Engineer: The target is archease from Synergistales: MSWKIIDHEADSGFEAHGDTLDELFTESAAAFLFLCSGKSMASLQEEGLGTEFISLKATDLEELVVSWLNEILFLAETRLFFFVPSVVKVRTSPLSLYAEGLAAPCGTGALPVKAATYSGLAVQNVPAPYLRMIVDM

The starting minibinder is: QSYFEAYAGDPEDGELNDRVYGLVYLASKVTDRALIRRYYEQAQVLAPRLKLEMVRDAYARRIARKLAQ

Here is the predicted structure of the unmutated complex.
């Protein structure tokens, strides 16, 4: 499992790999949080307080990953914390996500990320879990 | 809690944020369309009273999208 930042013209994005959808979605959060904060998952985990939860349903993988990352962004923008996942579970019948995580405080300033988008989006489970996304910055 | 430090010095703004978030959360979890709309409309009335522009704008965007569906 891994992630890396990709750049294209005025926008940034990321690629992620996992052995399972659970790992893929964990890596997607790590990449997205790095774009939001400039911090690694390990650094954010060290700042983490209290336990928080995210639960989502979607009709396809594209909607699930966009909803997942935009929920992380929503919490940062409205509740002033980064949701740092410790457990991520993805189910496929019906398609859904449940996550537990820590709340790492963030500041009240504007975030560099505006949205997770469908732009340039590729997400798959087979032949191996893979994600690529361009993020609106 | 400490991650709400922006609201710790203004407990009324923090309580309002908790209330708005609770309405948005409830709307996302119930299935009755009339109740969903009612929760988002209540959040829409309250969210503009929050002190931080970024917070107001984020709630406004989420609520407007959901009410348009």
């Amino acid at each position: 499992m891994s992630w890396k930042i990709i750049d294209h013209e005025a926008d940034s994005g990321f690629e992620a790999h996992g052995d399972t959808l659970d790992e893929l979605f964990t890596e997607s959060a790590a990449a997205f949080l790095f774009l939001c904060s400039g911090k690694s998952m390990a650094s954010l985990q060290e700042e983490g307080l209290g336990t928080e939860f995210i639960s989502l349903k979607a009709t396809d993988l594209e909607e699930l990953v966009v909803s997942w990352l935009n929920e992380i962004l929503f919490l940062a923008e409205t509740r002033l914390f980064f949701f740092v996942p410790s457990v991520v579970k993805v189910r496929t019948s019906p398609l859904s996500l449940y996550a537990e995580g820590l709340a790492a405080p963030c500041g009240t300033g504007a975030l560099p990320v505006k949205a997770a988008t469908y732009s340039g989006l590729a997400v798959q489970n087979v032949p191996a879990p893979y994600l690529r996304m361009i993020v609106d910055m | 809690q400490s991650y709400f430090e922006a609201y710790a010095g203004d407990p009324e703004d923090g309580e309002l944020n908790d209330r708005v978030y609770g309405l948005v959360y409830l709307a996302s979890k119930v299935t009755d369309r009339a109740l969903i709309r009612r929760y988002y409309e209540q959040a829409q009335v309250l969210a503009p009273r929050l002190k931080l522009e970024m917070v107001r704008d984020a709630y406004a965007r989420r609520i407007a999208r959901k009410l348009a569906q």

Analyst: All structures and binding effects discussed here are computed predictions, not measurements.

Engineer: Binder Val55, in helix 3, rests against target Thr78. Is V55P bad news for binding?

Analyst: No, good news: predicted binding rises, and this variant becomes the baseline. Pro55 keeps the Thr78 contact, although binder Phe4 leaves target Phe81 and binder Asn17 loses its hydrogen bonds to target Arg79. The contacts don't explain the gain; proline's rigid ring may steady the local backbone.

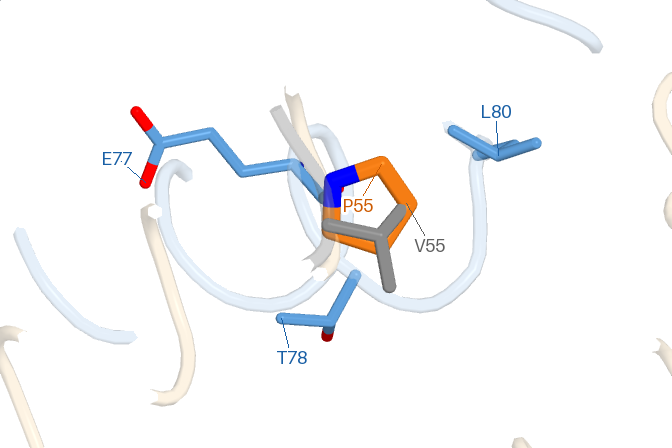
V55P beside target Glu77, Thr78 and Leu80, with the old side chain gray, the new one orange and target residues blue. The close-ups each come from a single predicted structure, whose polar contacts are dashed; the discussion ignores those that don't recur across predictions.

Engineer: Binder Asp13, in helix 1, has no lasting target contact, while Ala58, in helix 3, lies against target Glu77. Do D13Q and A58G together weaken the interaction?

Analyst: No, the modelled interaction tightens, and both changes join the baseline. Gln13 also lacks a steady partner, Gly58 grazes target Phe74, Glu77 and Thr78, and binder Pro55 now reaches target Leu80. Removing a methyl group may let the helix settle closer, but neither change can be credited alone.

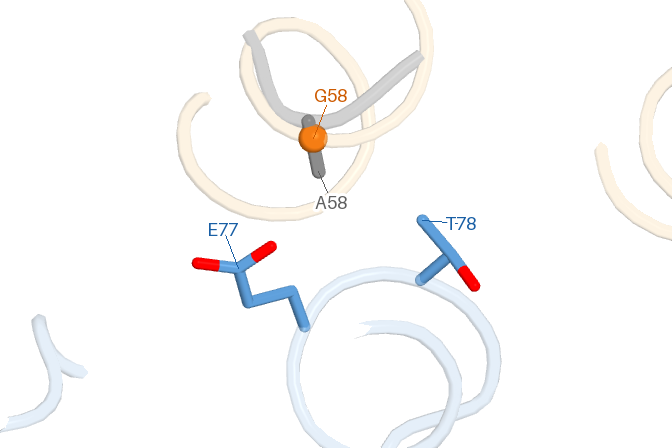
A58G with target Glu77 and Thr78.

Engineer: In binder helix 3, Met54 contacts target Glu77 and the loop from Thr108 to Leu111, while Pro55 meets Thr78 and Leu80. Is M54Q with P55Q deleterious?

Analyst: Yes, it is predicted to be severely deleterious. Gln54 hydrogen-bonds to the target backbone at Ala76, Glu77, Gly107 and Gly109, and Gln55 does so at Thr78. Packing against target Leu80, Ala110 and Leu111 disappears, however. The new bonds may not repay the cost of stripping water from two amides.

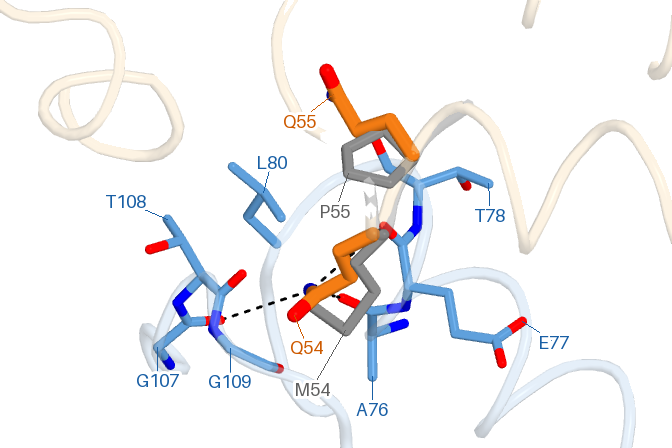
M54Q and P55Q with target Ala76 to Thr78, Leu80 and Gly107 to Gly109.

Engineer: Binder Arg62, in helix 3, forms a salt bridge with target Glu71 and leans on Phe74. With R62F, would the binder hold on more firmly?

Analyst: No, less firmly, by prediction. Phe62 still meets Phe74 but cannot pair with Glu71, which probably matters. Hydrogen bonds appear elsewhere, while binder Lys29 loses its bond to target Ser55 and binder Pro55 parts from target Leu80.

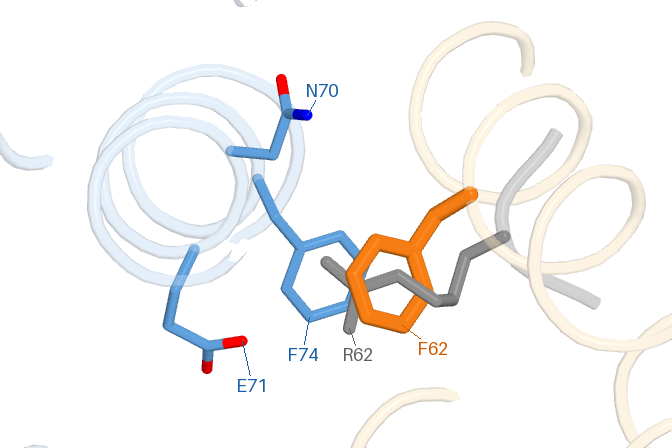
R62F with target Asn70, Glu71 and Phe74.

Engineer: Phe4, in the binder's opening loop, touches target Leu80 and Pro105, and binder Val24, in helix 1, touches target Phe74. Is the variant with F4M and V24L predicted to bind more strongly?

Analyst: No, it is expected to bind far more weakly. Leu24 retains Phe74, but Met4 finds no stable contact, and the bond from binder Lys29 to target Ser55 goes. Losing the aromatic ring is a plausible cause, though the larger residue at 24 could contribute.

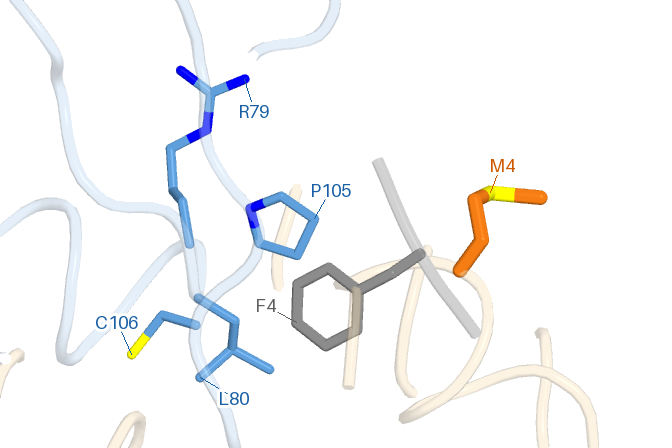
F4M with target Arg79, Leu80, Pro105 and Cys106.

Engineer: Binder Tyr59, in helix 3, sits against target Phe74 and Thr78. Is Y59E bad news?

Analyst: Yes, predicted binding suffers badly. The variant cannot be placed reliably on the target, so its contacts are unknown. Presumably a charged carboxylate is a poor substitute for a ring on this largely nonpolar patch.

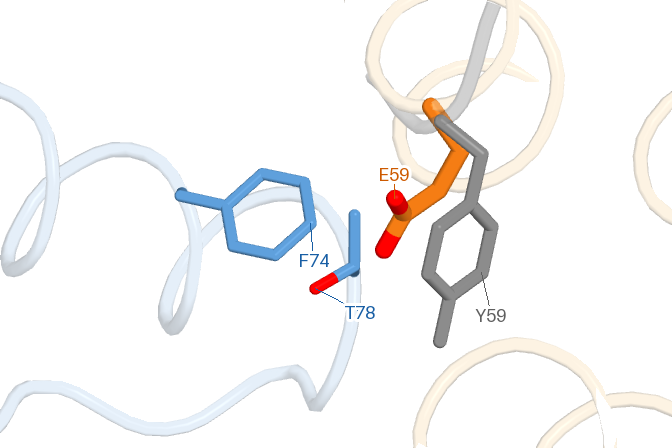
Y59E, laid onto the earlier design's pose, with target Phe74 and Thr78.

Engineer: Binder Pro55 nestles against target Thr78 and Leu80. Does P55A weaken the interaction?

Analyst: Yes, the computed interaction weakens greatly. Ala55 only brushes target Glu77 and Thr78, although binder Leu52 now packs against target Leu80 and Thr108. Alanine probably offers too little surface, and it lacks proline's backbone restraint.

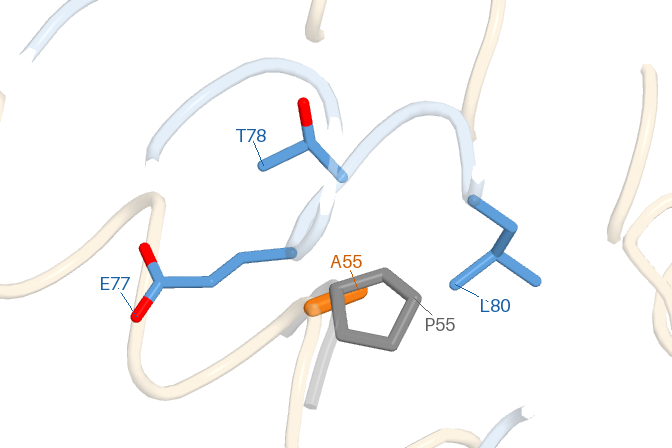
P55A with target Glu77, Thr78 and Leu80.

Engineer: Binder Phe4 lies on target Leu80 and Pro105. Is F4L deleterious to binding?

Analyst: Yes, deleterious in the prediction. Leu4 makes no persistent contact, and binder Pro55 loses target Leu80, though binder Ser2 gains a hydrogen bond to the backbone of target Cys106. Neither leucine nor methionine holds this spot, suggesting that it needs the ring's broad shape as well as hydrophobicity.

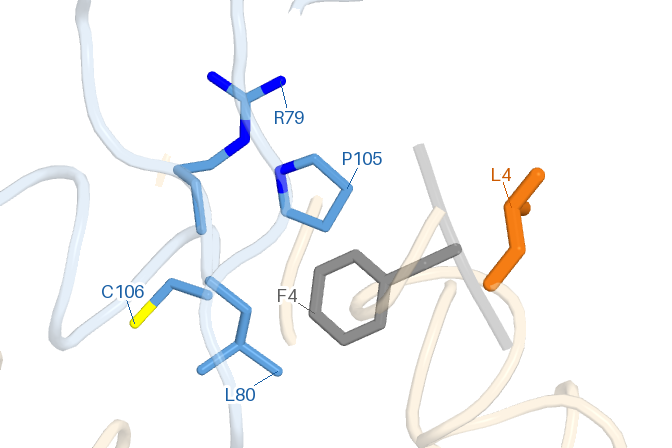
F4L with target Arg79, Leu80, Pro105 and Cys106.

Engineer: Binder Met54 fits against target Glu77 and Thr108 through Leu111. Would M54R give a firmer hold?

Analyst: No, the modelled hold is less firm. Arg54 packs against target Glu77, Thr108 and Leu111 and hydrogen-bonds to the backbone of Ala76, Gly107 and Gly109. Packing with Gly109 and Ala110 is lost, and partly burying a charge may cost more than those bonds return.

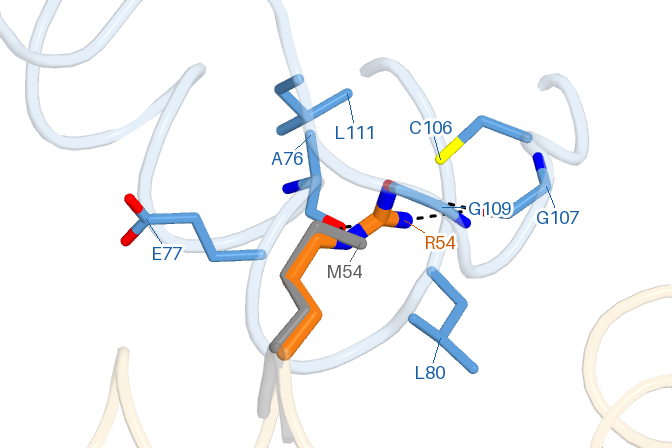
M54R with target Ala76, Glu77, Leu80, Cys106, Gly107, Gly109 and Leu111.

Engineer: M54K replaces that same methionine between target Glu77 and the loop. Is this variant predicted to bind more strongly?

Analyst: No, its predicted binding is weaker. Lys54 keeps target Glu77 and Thr108 and bonds to the backbone of Gly107 and Gly109, but gives up Ala110 and Leu111. Binder Gln1 picks up target Leu49. All three polar replacements at 54 trade packing for hydrogen bonds, so the site seems to prefer a nonpolar fit.

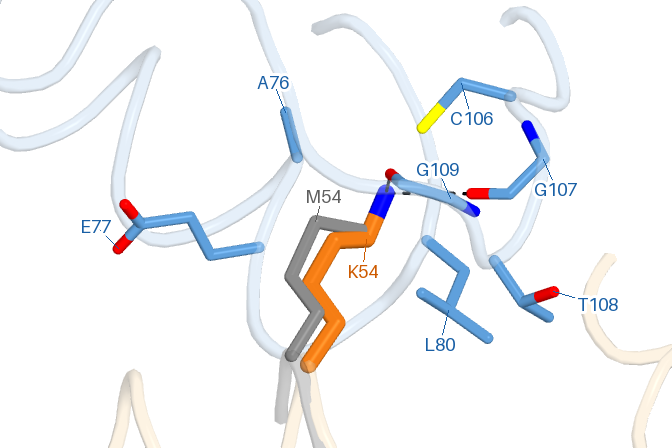
M54K with target Ala76, Glu77, Leu80 and Cys106 to Gly109.

Engineer: Binder Leu52, in the loop before helix 3, only skims target Leu80 and Thr108. Is L52N bad news for binding?

Analyst: Yes, computed binding drops sharply. Asn52 just grazes Thr108, while binder Met54 loses target Leu111 and binder Pro55 loses target Leu80. Leucine may position these neighbors, which would make it important despite so little direct contact.

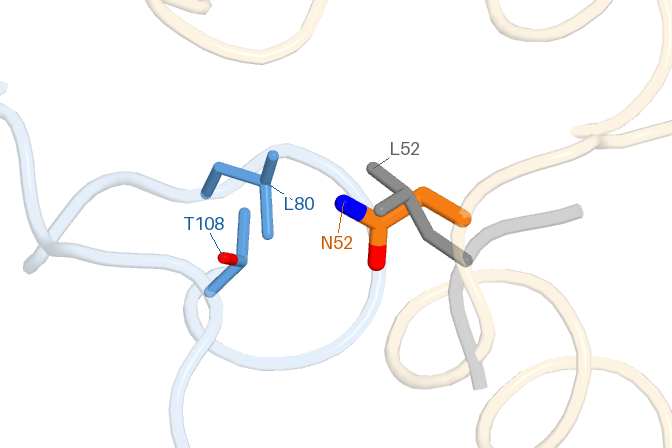
L52N with target Leu80 and Thr108.

Engineer: Binder Arg62 pairs with target Glu71 and contacts Phe74. Does R62I weaken the interaction?

Analyst: Yes, the predicted interaction is much weaker. Ile62 preserves the Phe74 contact without the salt bridge. The missing charge is a likely cause, and a beta-branched side chain may also suit the helix less well.

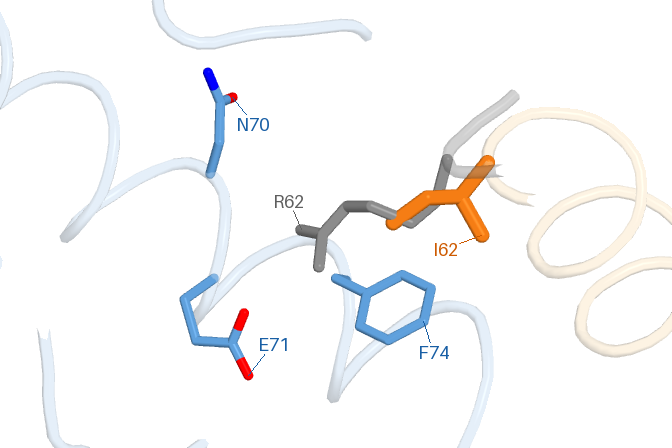
R62I with target Asn70, Glu71 and Phe74.

Engineer: Gln1, at the binder's tip, lightly touches target Arg79, and binder Tyr59 rests on target Phe74 and Thr78. Is Q1L with Y59W deleterious?

Analyst: Yes, strongly so in the model. Leu1 skims target Glu52 and Arg79, and Trp59 keeps both of tyrosine's partners. But binder Tyr21 loses target Phe74 and Leu75, and binder Val24 also loses Phe74. The bulkier ring may push helix 1 away, although the two changes aren't separated here.

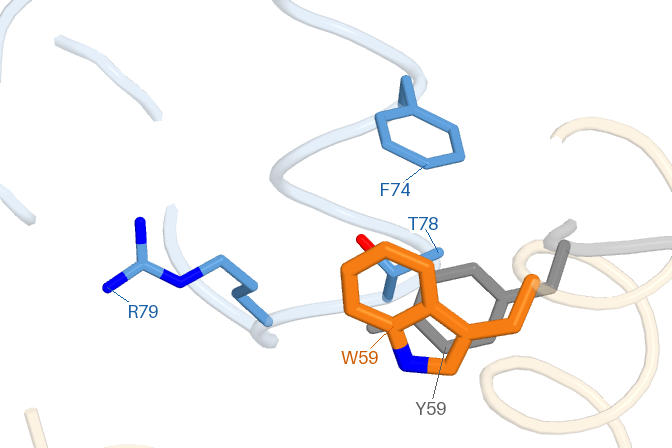
Y59W with target Phe74, Thr78 and Arg79.

Engineer: Binder Ser2, in the opening loop, hardly reaches target Arg79. With S2D, would the binder hold on more firmly?

Analyst: No, it is expected to hold about as firmly as before, so the baseline stays. Asp2 brushes target Leu49, while target Arg79 gains hydrogen bonds with binder Asn17 and a salt bridge with binder Asp18. Those additions bring no clear benefit, perhaps because water competes for the same groups.

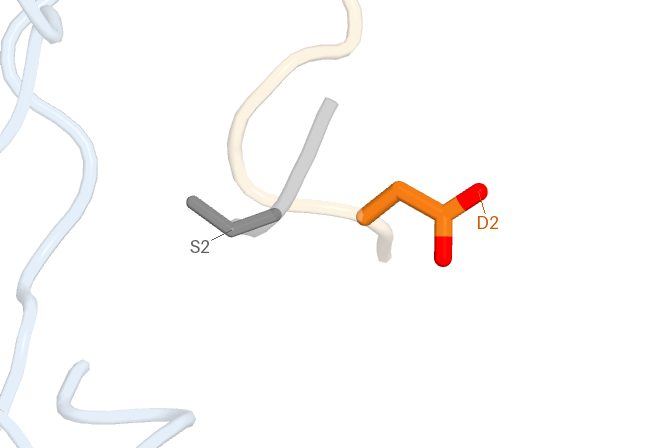
S2D, with the old binder laid onto the new pose and no target residue near enough to draw.

Engineer: Binder Gly58, in helix 3, makes glancing contact with target Phe74, Glu77 and Thr78. Is G58D bad news?

Analyst: Yes, modelled binding suffers heavily. Asp58 presses against Glu77 and Thr78, putting two negative charges close together. Binder Arg61 loses its salt bridge with Glu77, and binder Met54 loses target Leu111. Repulsion and crowding probably both contribute.

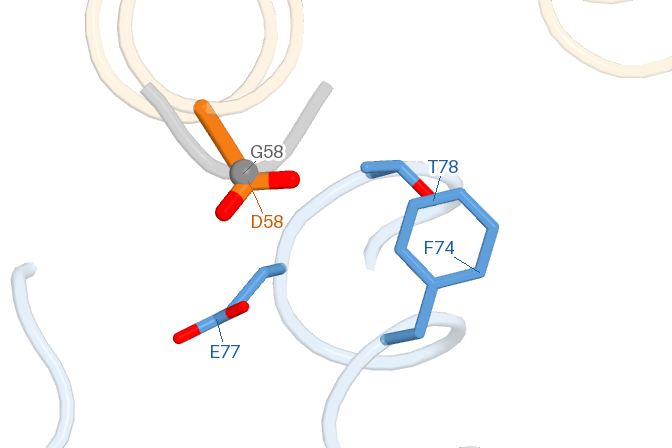
G58D with target Phe74, Glu77 and Thr78.

Engineer: Does R62M, replacing the binder arginine that meets target Glu71 and Phe74, weaken the interaction?

Analyst: Yes, by a large predicted margin. Met62 touches Phe74, but the salt bridge is gone and binder Met54 slips off target Leu111. Aromatic, branched and flexible nonpolar replacements all fall short, pointing to the charge pair as their shared loss.

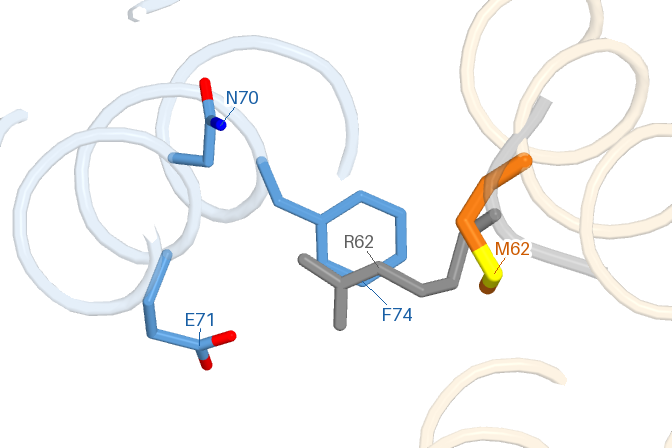
R62M with target Asn70, Glu71 and Phe74.

Engineer: Binder Asn17, in helix 1, hydrogen-bonds to the backbone of target Thr78. Is N17Y deleterious?

Analyst: Yes, it is computed to be highly deleterious. No dependable bound arrangement emerges, so contacts can't supply the reason. Tyrosine may be too large for a place where a short amide reaches the backbone.

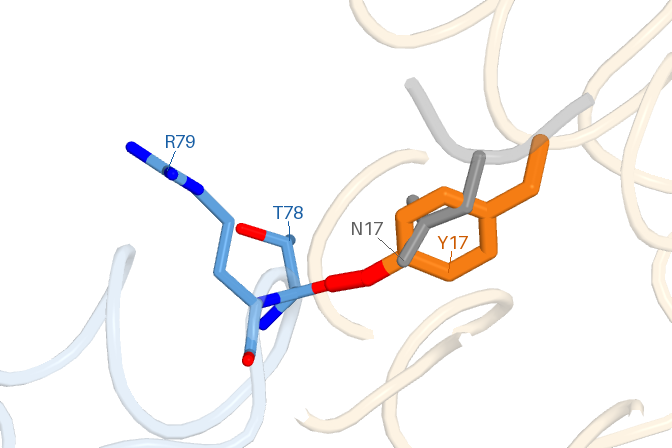
N17Y with target Thr78 and Arg79.

Engineer: Binder Phe4 contacts target Leu80 and Pro105, and binder Pro55 contacts target Thr78 and Leu80. Would F4L with P55V give a firmer hold?

Analyst: No, the predicted hold is looser. Leu4 has no steady partner, and Val55 keeps only Thr78. Binder Asn17 and Asp18 gain polar contacts with target Arg79, apparently too little to replace the packing around Leu80. F4L is unfavorable alone, so valine's share is unclear.

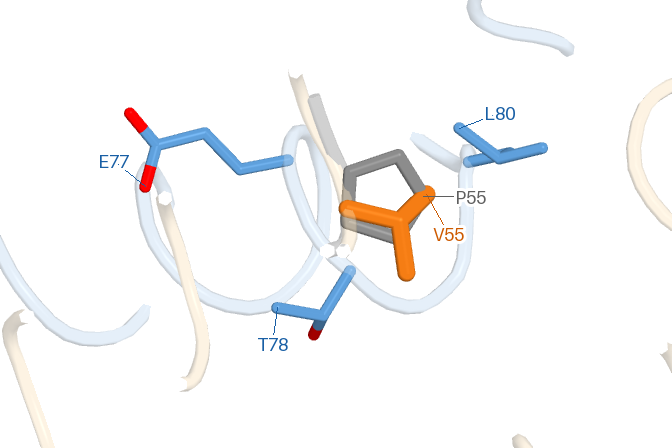
P55V with target Glu77, Thr78 and Leu80.

Engineer: Which design comes out best overall?

Analyst: The baseline carrying D13Q, V55P and A58G. It is predicted to bind better than the start, and its interface is modelled with confidence.

Its sequence is: QSYFEAYAGDPEQGELNDRVYGLVYLASKVTDRALIRRYYEQAQVLAPRLKLEMPRDGYARRIARKLAQ

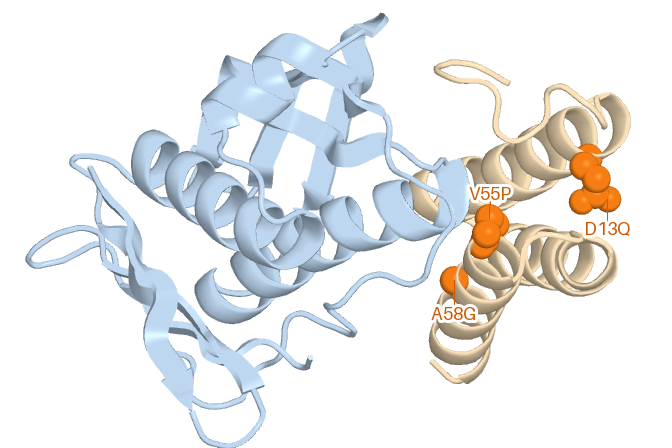
The whole final complex, with the target pale blue, the binder pale orange and side chains that differ from the start as orange spheres.

Engineer: What does this target want from a binder?

Analyst: The predictions favor close packing along the target helix bearing Phe74 and Thr78. Binder Tyr21, Val24 and Tyr59 gather around Phe74, while Pro55 covers Thr78 and nearby Leu80. Binder position 58 seems best kept tiny and uncharged, though glycine's benefit is only seen together with D13Q.

Around that center, they favor nonpolar binder side chains: Met54 against the target loop from Thr108 to Leu111, Leu52 as its likely support, and aromatic Phe4 on target Leu80 and Pro105. Binder Tyr3 covers the target strands around Leu49 and Phe81, though no variant tests it. The favored polar contacts are binder Asn17 to the backbone of target Thr78, and binder Arg61 and Arg62 to target Glu77 and Glu71, respectively.

The predictions argue against acids at binder positions 58 and 59, nonpolar replacements at 62, a bulky ring at 17 and possibly a larger ring at 59. They also disfavor shrinking Pro55, removing the ring at 4, or making 52 or 54 polar, even where that adds hydrogen bonds.